Target, a polyketide cyclase from Thermosporothrix: MPEVYTVDSVIQIKRPAAEIYDFVSTPANWPGLHPDTIAVGGDTNHSETIGSRFVEVVRHPGRHSSGTPVLWEVTKSERPHLWEISLSGGSELVQQCVITYTLVQQGEETRFSRHMVTVLQPDAKAKLKPERLSSFQKSDVHDEYLRRVKAHLEGGVTA

Starting design, a 64-residue minibinder: MSDEKLTITKVDPEQEVIVTELYLLSSTDDEVRLKLKLKGDDDWYIMTIPRSEVVKVFGVEIDN

Backbone model:
Amino acid sequence: MPEVYTVDSVIQIKRPAAEIYDFVSTPANWPGLHPDTIAVGGDTNHSETIGSRFVEVVRHPGRHSSGTPVLWEVTKSERPHLWEISLSGGSELVQQCVITYTLVQQGEETRFSRHMVTVLQPDAKAKLKPERLSSFQKSDVHDEYLRRVKAHLEGGVTA
Amino acid sequence: MSDEKLTITKVDPEQEVIVTELYLLSSTDDEVRLKLKLKGDDDWYIMTIPRSEVVKVFGVEIDN
Repeated sequence: MPEVYTVDSVIQIKRPAAEIYDFVSTPANWPGLHPDTIAVGGDTNHSETIGSRFVEVVRHPGRHSSGTPVLWEVTKSERPHLWEISLSGGSELVQQCVITYTLVQQGEETRFSRHMVTVLQPDAKAKLKPERLSSFQKSDVHDEYLRRVKAHLEGGVTA
Repeated sequence: MSDEKLTITKVDPEQEVIVTELYLLSSTDDEVRLKLKLKGDDDWYIMTIPRSEVVKVFGVEIDN
């Protein structure tokens, strides 16, 4: 049986779904808001095209100060409700990782959900540092990211 | 416009992708613009990254 992990994070934002969608589906916005995103590269300003790929330099939990590159591919893009990315190819440790953004507008508020699925290679559990292994089930970093997105969109001046 | 090839010295056993080629495109005091080639991927990726992070991420030094 493959080791499969899921993490969900949800927040209510007092902005239209399309505004939130456009902001979070643009990887160039992630550095400075996502706690673990150091940098992004490639197609980072127009990542609504299915099949577009971009690199993220990300800090894995349990690492001191350094980051590592990961390669993402957009697999779903249904503005303003659904945006999904997947790791482009597997690794020796992670067979698959899928992150899905779902947005449901209800009046003046939008429910923004972030769903992450991670499939580990059979032997990866024994090779991963405990903090990284636990991160596939912990929402704390993702909840903080969503809070920062909310604060940015609700507290910022939209000129 | 000259691309300077950088020597990558960092090996991270937990990394999910391997950078096989790294070129310096431009730099400022604060940021470095890089061109990356990844193992098993035919595309090039252009990235702007804080200068302070480049050594930690790739194990390279950028002068000026």

The site centered on target strands bearing Ile38 to Gly41, Arg53 to Arg59 and Thr68 to Leu71, bordered by the Ser91 to Val94 loop and helical Arg132. The binder met it with a loop, two strands and a helix. Every structure and binding effect here was calculated, with none measured. Each mutant changed the binder and was compared with the template, the best design up to that point.

Lys10→Asn + Glu14→Ala + Gln15→Ser altered the binder loop, where Lys10 hydrogen-bonded to target Ser66, Glu14 formed a salt bridge with target Arg132, and Gln15 grazed target Thr68 and Pro69. The set was predicted to be neutral for binding, and the template stayed. Only Ala14 still brushed the target, at Glu92, so the lost polar contacts were probably worth little.

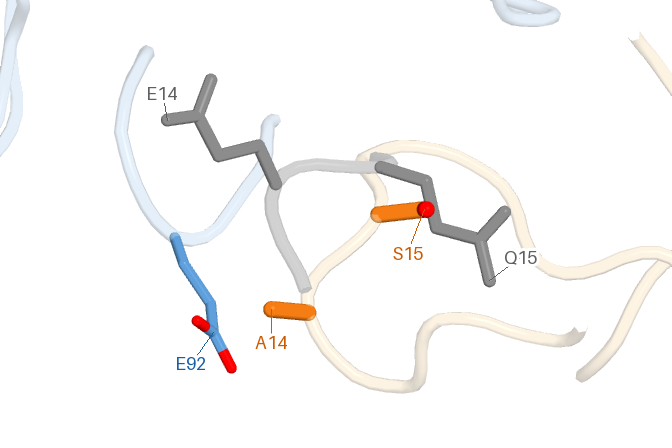
Glu14→Ala and Gln15→Ser near target Glu92, with the old binder overlaid on the new pose, old side chains gray, new ones orange and target residues blue. Only one of the repeated predictions is pictured each time, with dashes for its possible hydrogen bonds; some don't hold up in repeat predictions, and the text doesn't count them.

Glu14→Lys + Leu38→Ile reversed the charge facing target Arg132 and reshaped a strand residue resting on target Leu71. The modelled interaction was undisturbed, and neither mutation was kept. Lys14 lay against target Glu92, while Ile38 only skimmed target Val55 and Leu71. Again the Glu14 salt bridge looked dispensable.

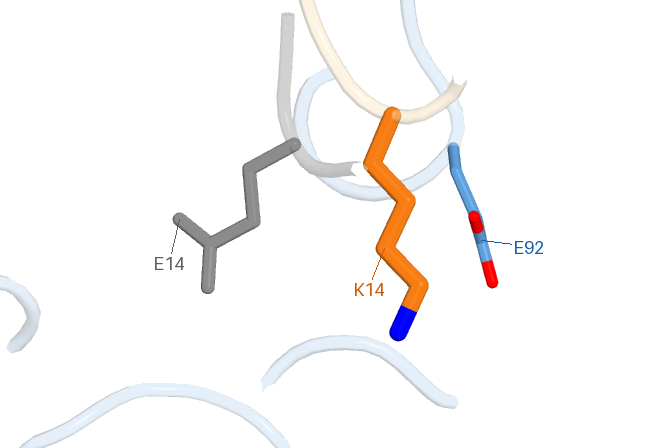
Glu14→Lys beside target Glu92, with the old binder overlaid on the new pose.

Glu16→Gln removed a loop charge that sat against target Val70 and Ser91 and paired with Arg132. Predicted affinity improved, and this mutant became the template. Gln16 contacted target Val70 and Leu87 and hydrogen-bonded to the backbone of Leu71, Ser88 and Gly89. A neutral amide can donate hydrogen bonds and is cheaper to bury than a carboxylate, which plausibly explained the gain.

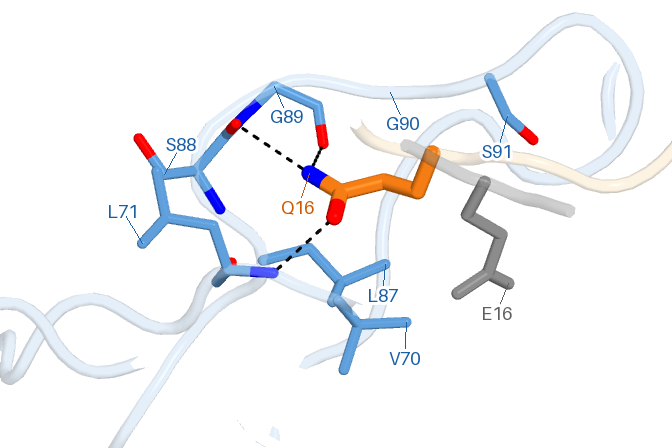
Glu16→Gln with target Val70, Leu71 and Leu87 to Ser91.

Leu38→Tyr + Tyr45→Met changed two strand residues that shared target Leu71, with Tyr45 also covering target Gly41, Gly42, Phe54 and Val55. The pair was likely to be highly detrimental to binding and was dropped. Tyr38 still reached Leu71, and Met45 kept most of the old partners. The contacts hardly explained the loss, though a flexible chain may cover this surface less well than a flat ring.

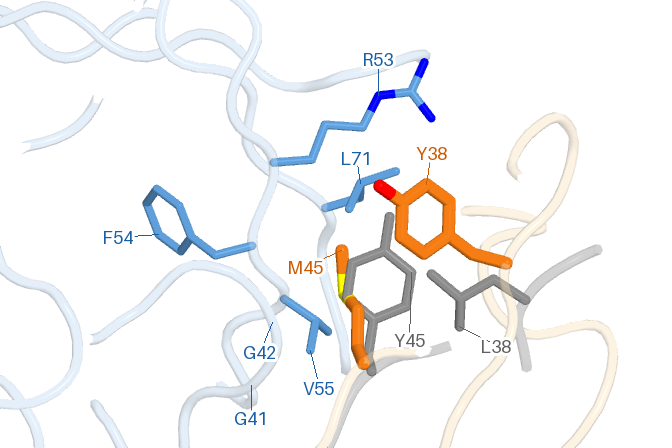
Leu38→Tyr and Tyr45→Met with target Gly41, Gly42, Arg53 to Val55 and Leu71.

Gln16→Val + Tyr45→Phe removed the amide bonded to the target backbone and the hydroxyl from the ring over target Val55 and Leu71. This was computed to be unfavorable for binding and was not adopted. Val16 touched target Gly90 and Ser91 without those hydrogen bonds, and Phe45 stayed in place but lost target Phe54. Either change could have been responsible.

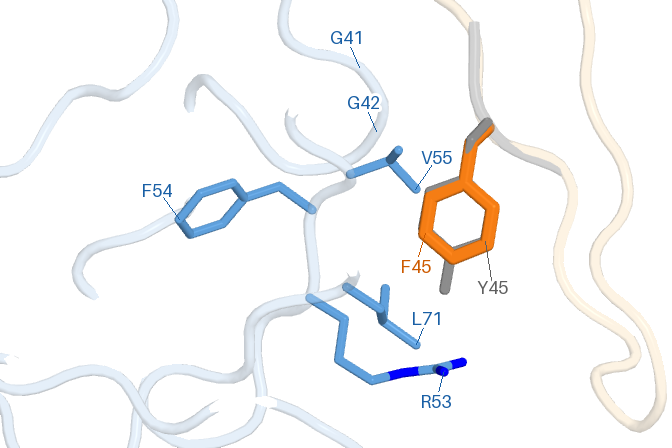
Tyr45→Phe with target Gly41, Gly42, Arg53 to Val55 and Leu71.

Val19→Leu + Leu38→Glu enlarged a loop residue at the edge of target Pro69 and put a charge where leucine met target Leu71. The predicted interaction was severely undermined, and the mutant was discarded. It could not be placed reliably on the target, so its contacts were unknown. A carboxylate on a hydrophobic patch was a reasonable suspect, but Leu19 was never tested alone.

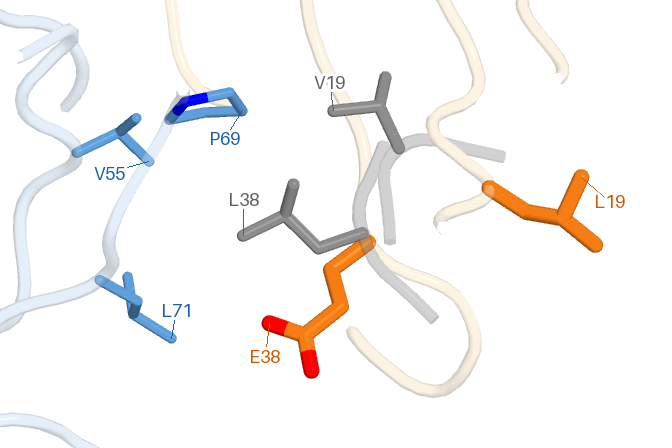
Val19→Leu and Leu38→Glu near target Val55, Pro69 and Leu71, with the mutant overlaid on the template's pose.

Pro50→Ala changed a strand residue that just reached target Ile38. Computed affinity was maintained, and the template stood. Ala50 made no lasting contact, suggesting that this position was peripheral.

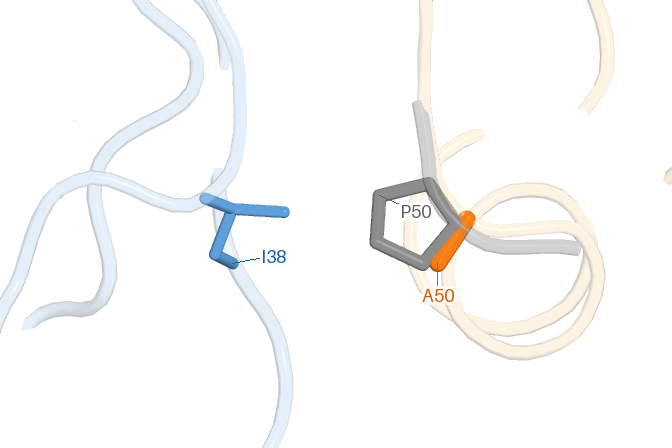
Pro50→Ala near target Ile38.

Gln16→Gly + Asp43→Arg deleted the side chain bonded to the target backbone and reversed a loop charge paired with target Arg53. Together they were likely to be beneficial for binding, and both entered the template. Arg43 formed a salt bridge with the target's Asp43. Gly16 made only glancing contacts, but binder Pro13 gained a backbone hydrogen bond with target Glu92, and the Glu14 backbone bonded to target Ser91. Glycine may have let the loop settle differently, although its share could not be separated from the arginine's.

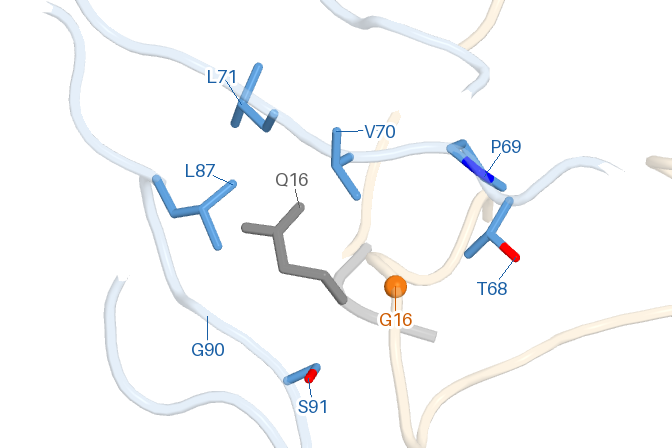
Gln16→Gly with target Thr68 to Leu71, Leu87, Gly90 and Ser91.

Gly16→Phe + Arg43→Lys + Met47→Leu replaced the glycine near target Val70, the partner of target Asp43, and a strand methionine spanning target Ala39 to Gly41, Val55 and Val57. The combination was predicted to be unfavorable for binding and was set aside. Phe16 touched many target residues, including Val70, Leu87 and Val94, but binder Pro13 lost its hold on target Glu92. Lys43 held no salt bridge, and Leu47 missed target Gly41 and Val55. These losses apparently outweighed any added packing.

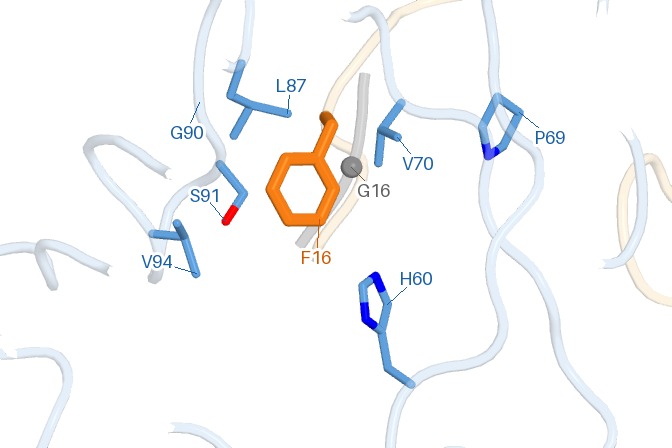
Gly16→Phe with target His60, Pro69, Val70, Leu87, Gly90, Ser91 and Val94.

Gly16→Ile + Arg43→Asp + Tyr45→Phe again changed the residues facing target Val70 and Asp43, along with the ring over target Val55. The modelled interaction was greatly undermined, so the template was retained. Ile16 met target Val70, Leu87, Ser91 and Val94, and Asp43 returned to target Arg53. The loop's backbone bonds to target Ser91 and Glu92 vanished, and Phe45 lost target Gly41 and Phe54. Both rearrangements may have contributed.

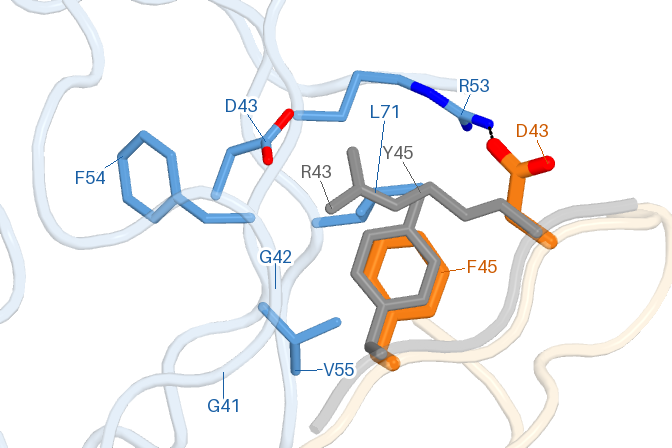
Arg43→Asp and Tyr45→Phe with target Gly41 to Asp43, Arg53 to Val55 and Leu71.

Met47→Val + Thr48→Leu shortened the side chain stretching from target Ala39 to Val57 and changed a neighbor that grazed target Ala39 and Val40. Predicted affinity worsened, and neither was carried forward. Leu48 remained marginal, while Val47 reached only target Val40. As with leucine, the replacement seemed too short to cover methionine's patch.

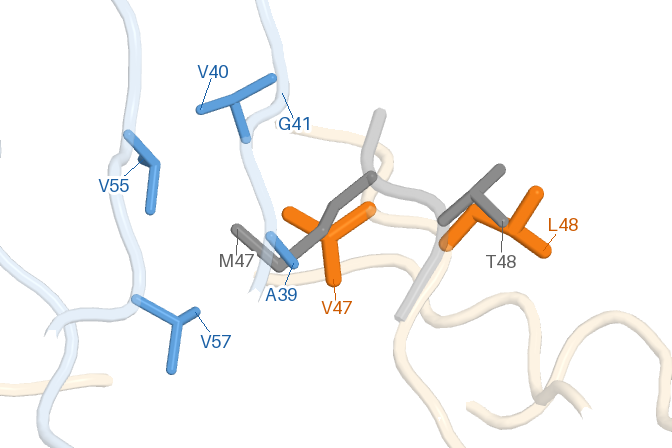
Met47→Val and Thr48→Leu with target Ala39 to Gly41, Val55 and Val57.

Arg43→Asn + Pro50→Met + Val57→Thr changed the partner of target Asp43, the proline near target Ile38, and a helix valine resting on the target's Val57 and Gly67. The trio was likely to be detrimental to binding and was rejected. Thr57 kept both contacts, Met50 had no stable one, and Asn43 merely brushed target Arg53. The missing salt bridge was the most visible candidate for the loss.

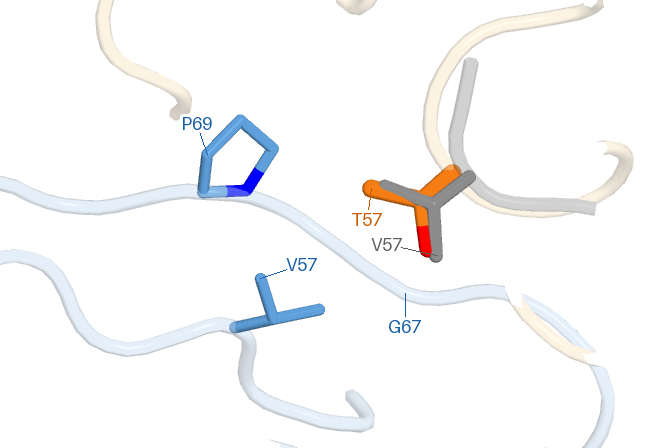
Val57→Thr with target Val57, Gly67 and Pro69.

Met1→Ser + Gln15→Phe + Val60→Ala changed two residues without stable target contacts and a loop glutamine that now touched target His60 and hydrogen-bonded to Arg132. The mutant was computed to be favorable for binding and became the template. Ser1 and Ala60 stayed clear, while Phe15 nestled against target Leu93, Val94, Leu128 and Arg132. Covering this largely hydrophobic patch was the probable benefit, though three mutations arrived together.

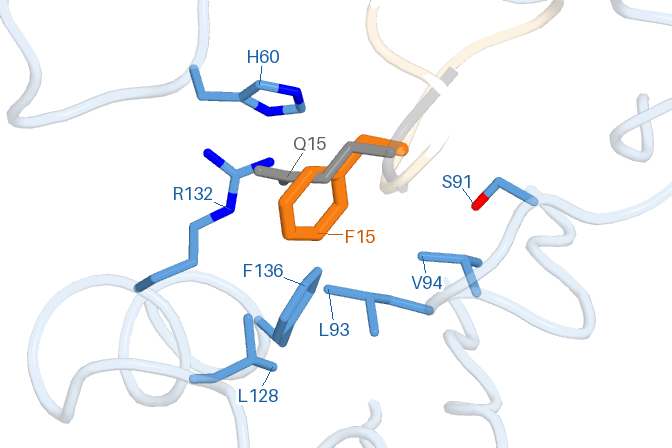
Gln15→Phe with target His60, Ser91, Leu93, Val94, Leu128, Arg132 and Phe136.

Phe15→Ser took the ring off that patch. The predicted interaction was undermined, and phenylalanine stayed. Ser15 turned to target Pro69 and hydrogen-bonded to its backbone, while binder Glu14 and Val17 lost backbone bonds to target Leu93 and Pro69. This single mutation supported the idea that a large side chain here anchored the loop.

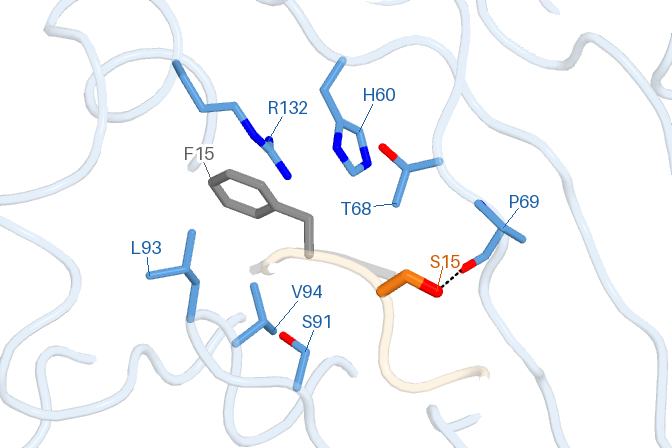
Phe15→Ser with target His60, Thr68, Pro69, Ser91, Leu93, Val94 and Arg132.

Ile46→Val trimmed a strand residue whose backbone hydrogen-bonded to target Gly42. Modelled affinity was maintained, and the template was unchanged. Val46 kept the bond, which presumably depended little on the side chain.

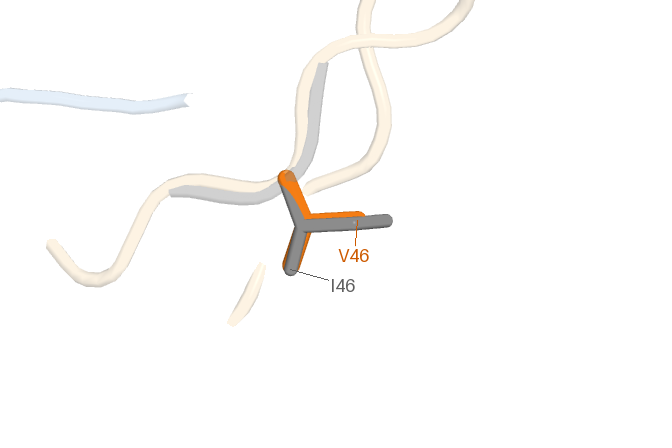
Ile46→Val, with no target residue near enough to be drawn.

Phe15→Tyr added a hydroxyl to the ring on target Leu93, Val94, Leu128 and Arg132. It was likely to be neutral for binding and was not taken up. Tyr15 kept all but Val94, suggesting that either ring suited the patch.

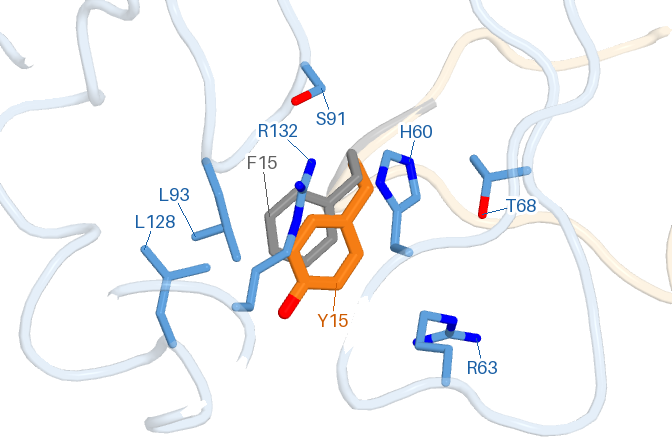
Phe15→Tyr with target His60, Arg63, Thr68, Ser91, Leu93, Leu128 and Arg132.

Phe15→Leu + Val57→Thr replaced the same ring and the valine on target Val57 and Gly67. The pair was predicted to be neutral for binding, and the template remained. Leu15 held target Leu128 and Arg132, and Thr57 preserved valine's contacts. Hydrophobic bulk at position 15 therefore seemed to matter more than aromaticity.

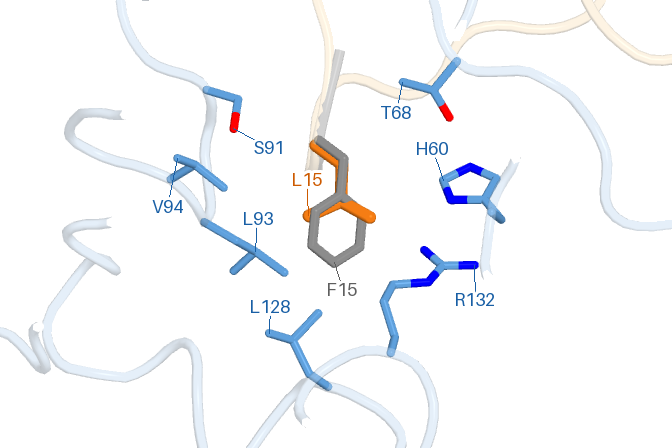
Phe15→Leu with target His60, Thr68, Ser91, Leu93, Val94, Leu128 and Arg132.

The best design carried Met1→Ser + Gln15→Phe + Glu16→Gly + Asp43→Arg + Val60→Ala and was predicted to bind far better than the start, with a confidently modelled interface.

Final design: SSDEKLTITKVDPEFGVIVTELYLLSSTDDEVRLKLKLKGDDRWYIMTIPRSEVVKVFGAEIDN

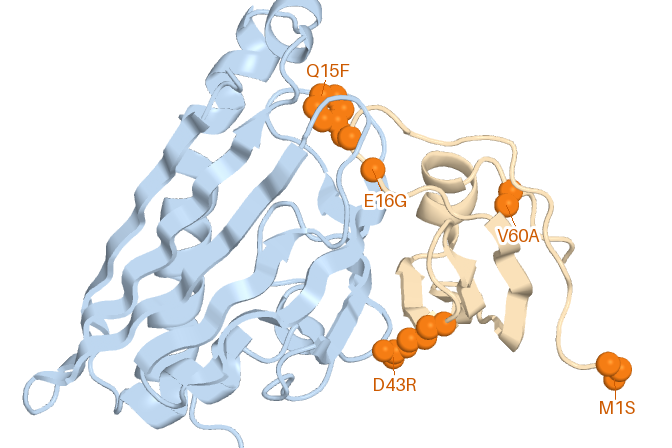
The final complex, with the target pale blue, the binder pale orange and side chains that differ from the start as orange spheres.

The predictions favored a binder that covered the target's strands with Tyr45 and the long Met47, with Leu38 on target Leu71 and Arg43 paired with target Asp43. In the binder loop, they favored a large hydrophobic residue at 15, facing target Leu128 and Arg132, and glycine at 16, which accompanied backbone pairing with target Ser91 to Leu93. Glutamine also beat glutamate at 16. Binder positions 14, 46, 50 and 57 tolerated some change.

The clearest thing to avoid was serine at 15. Hydrophobic replacements at 16, glutamate or tyrosine at 38, shorter residues at 47, and any departure from Arg43 or Tyr45 also went with weaker predicted binding, though always alongside other mutations.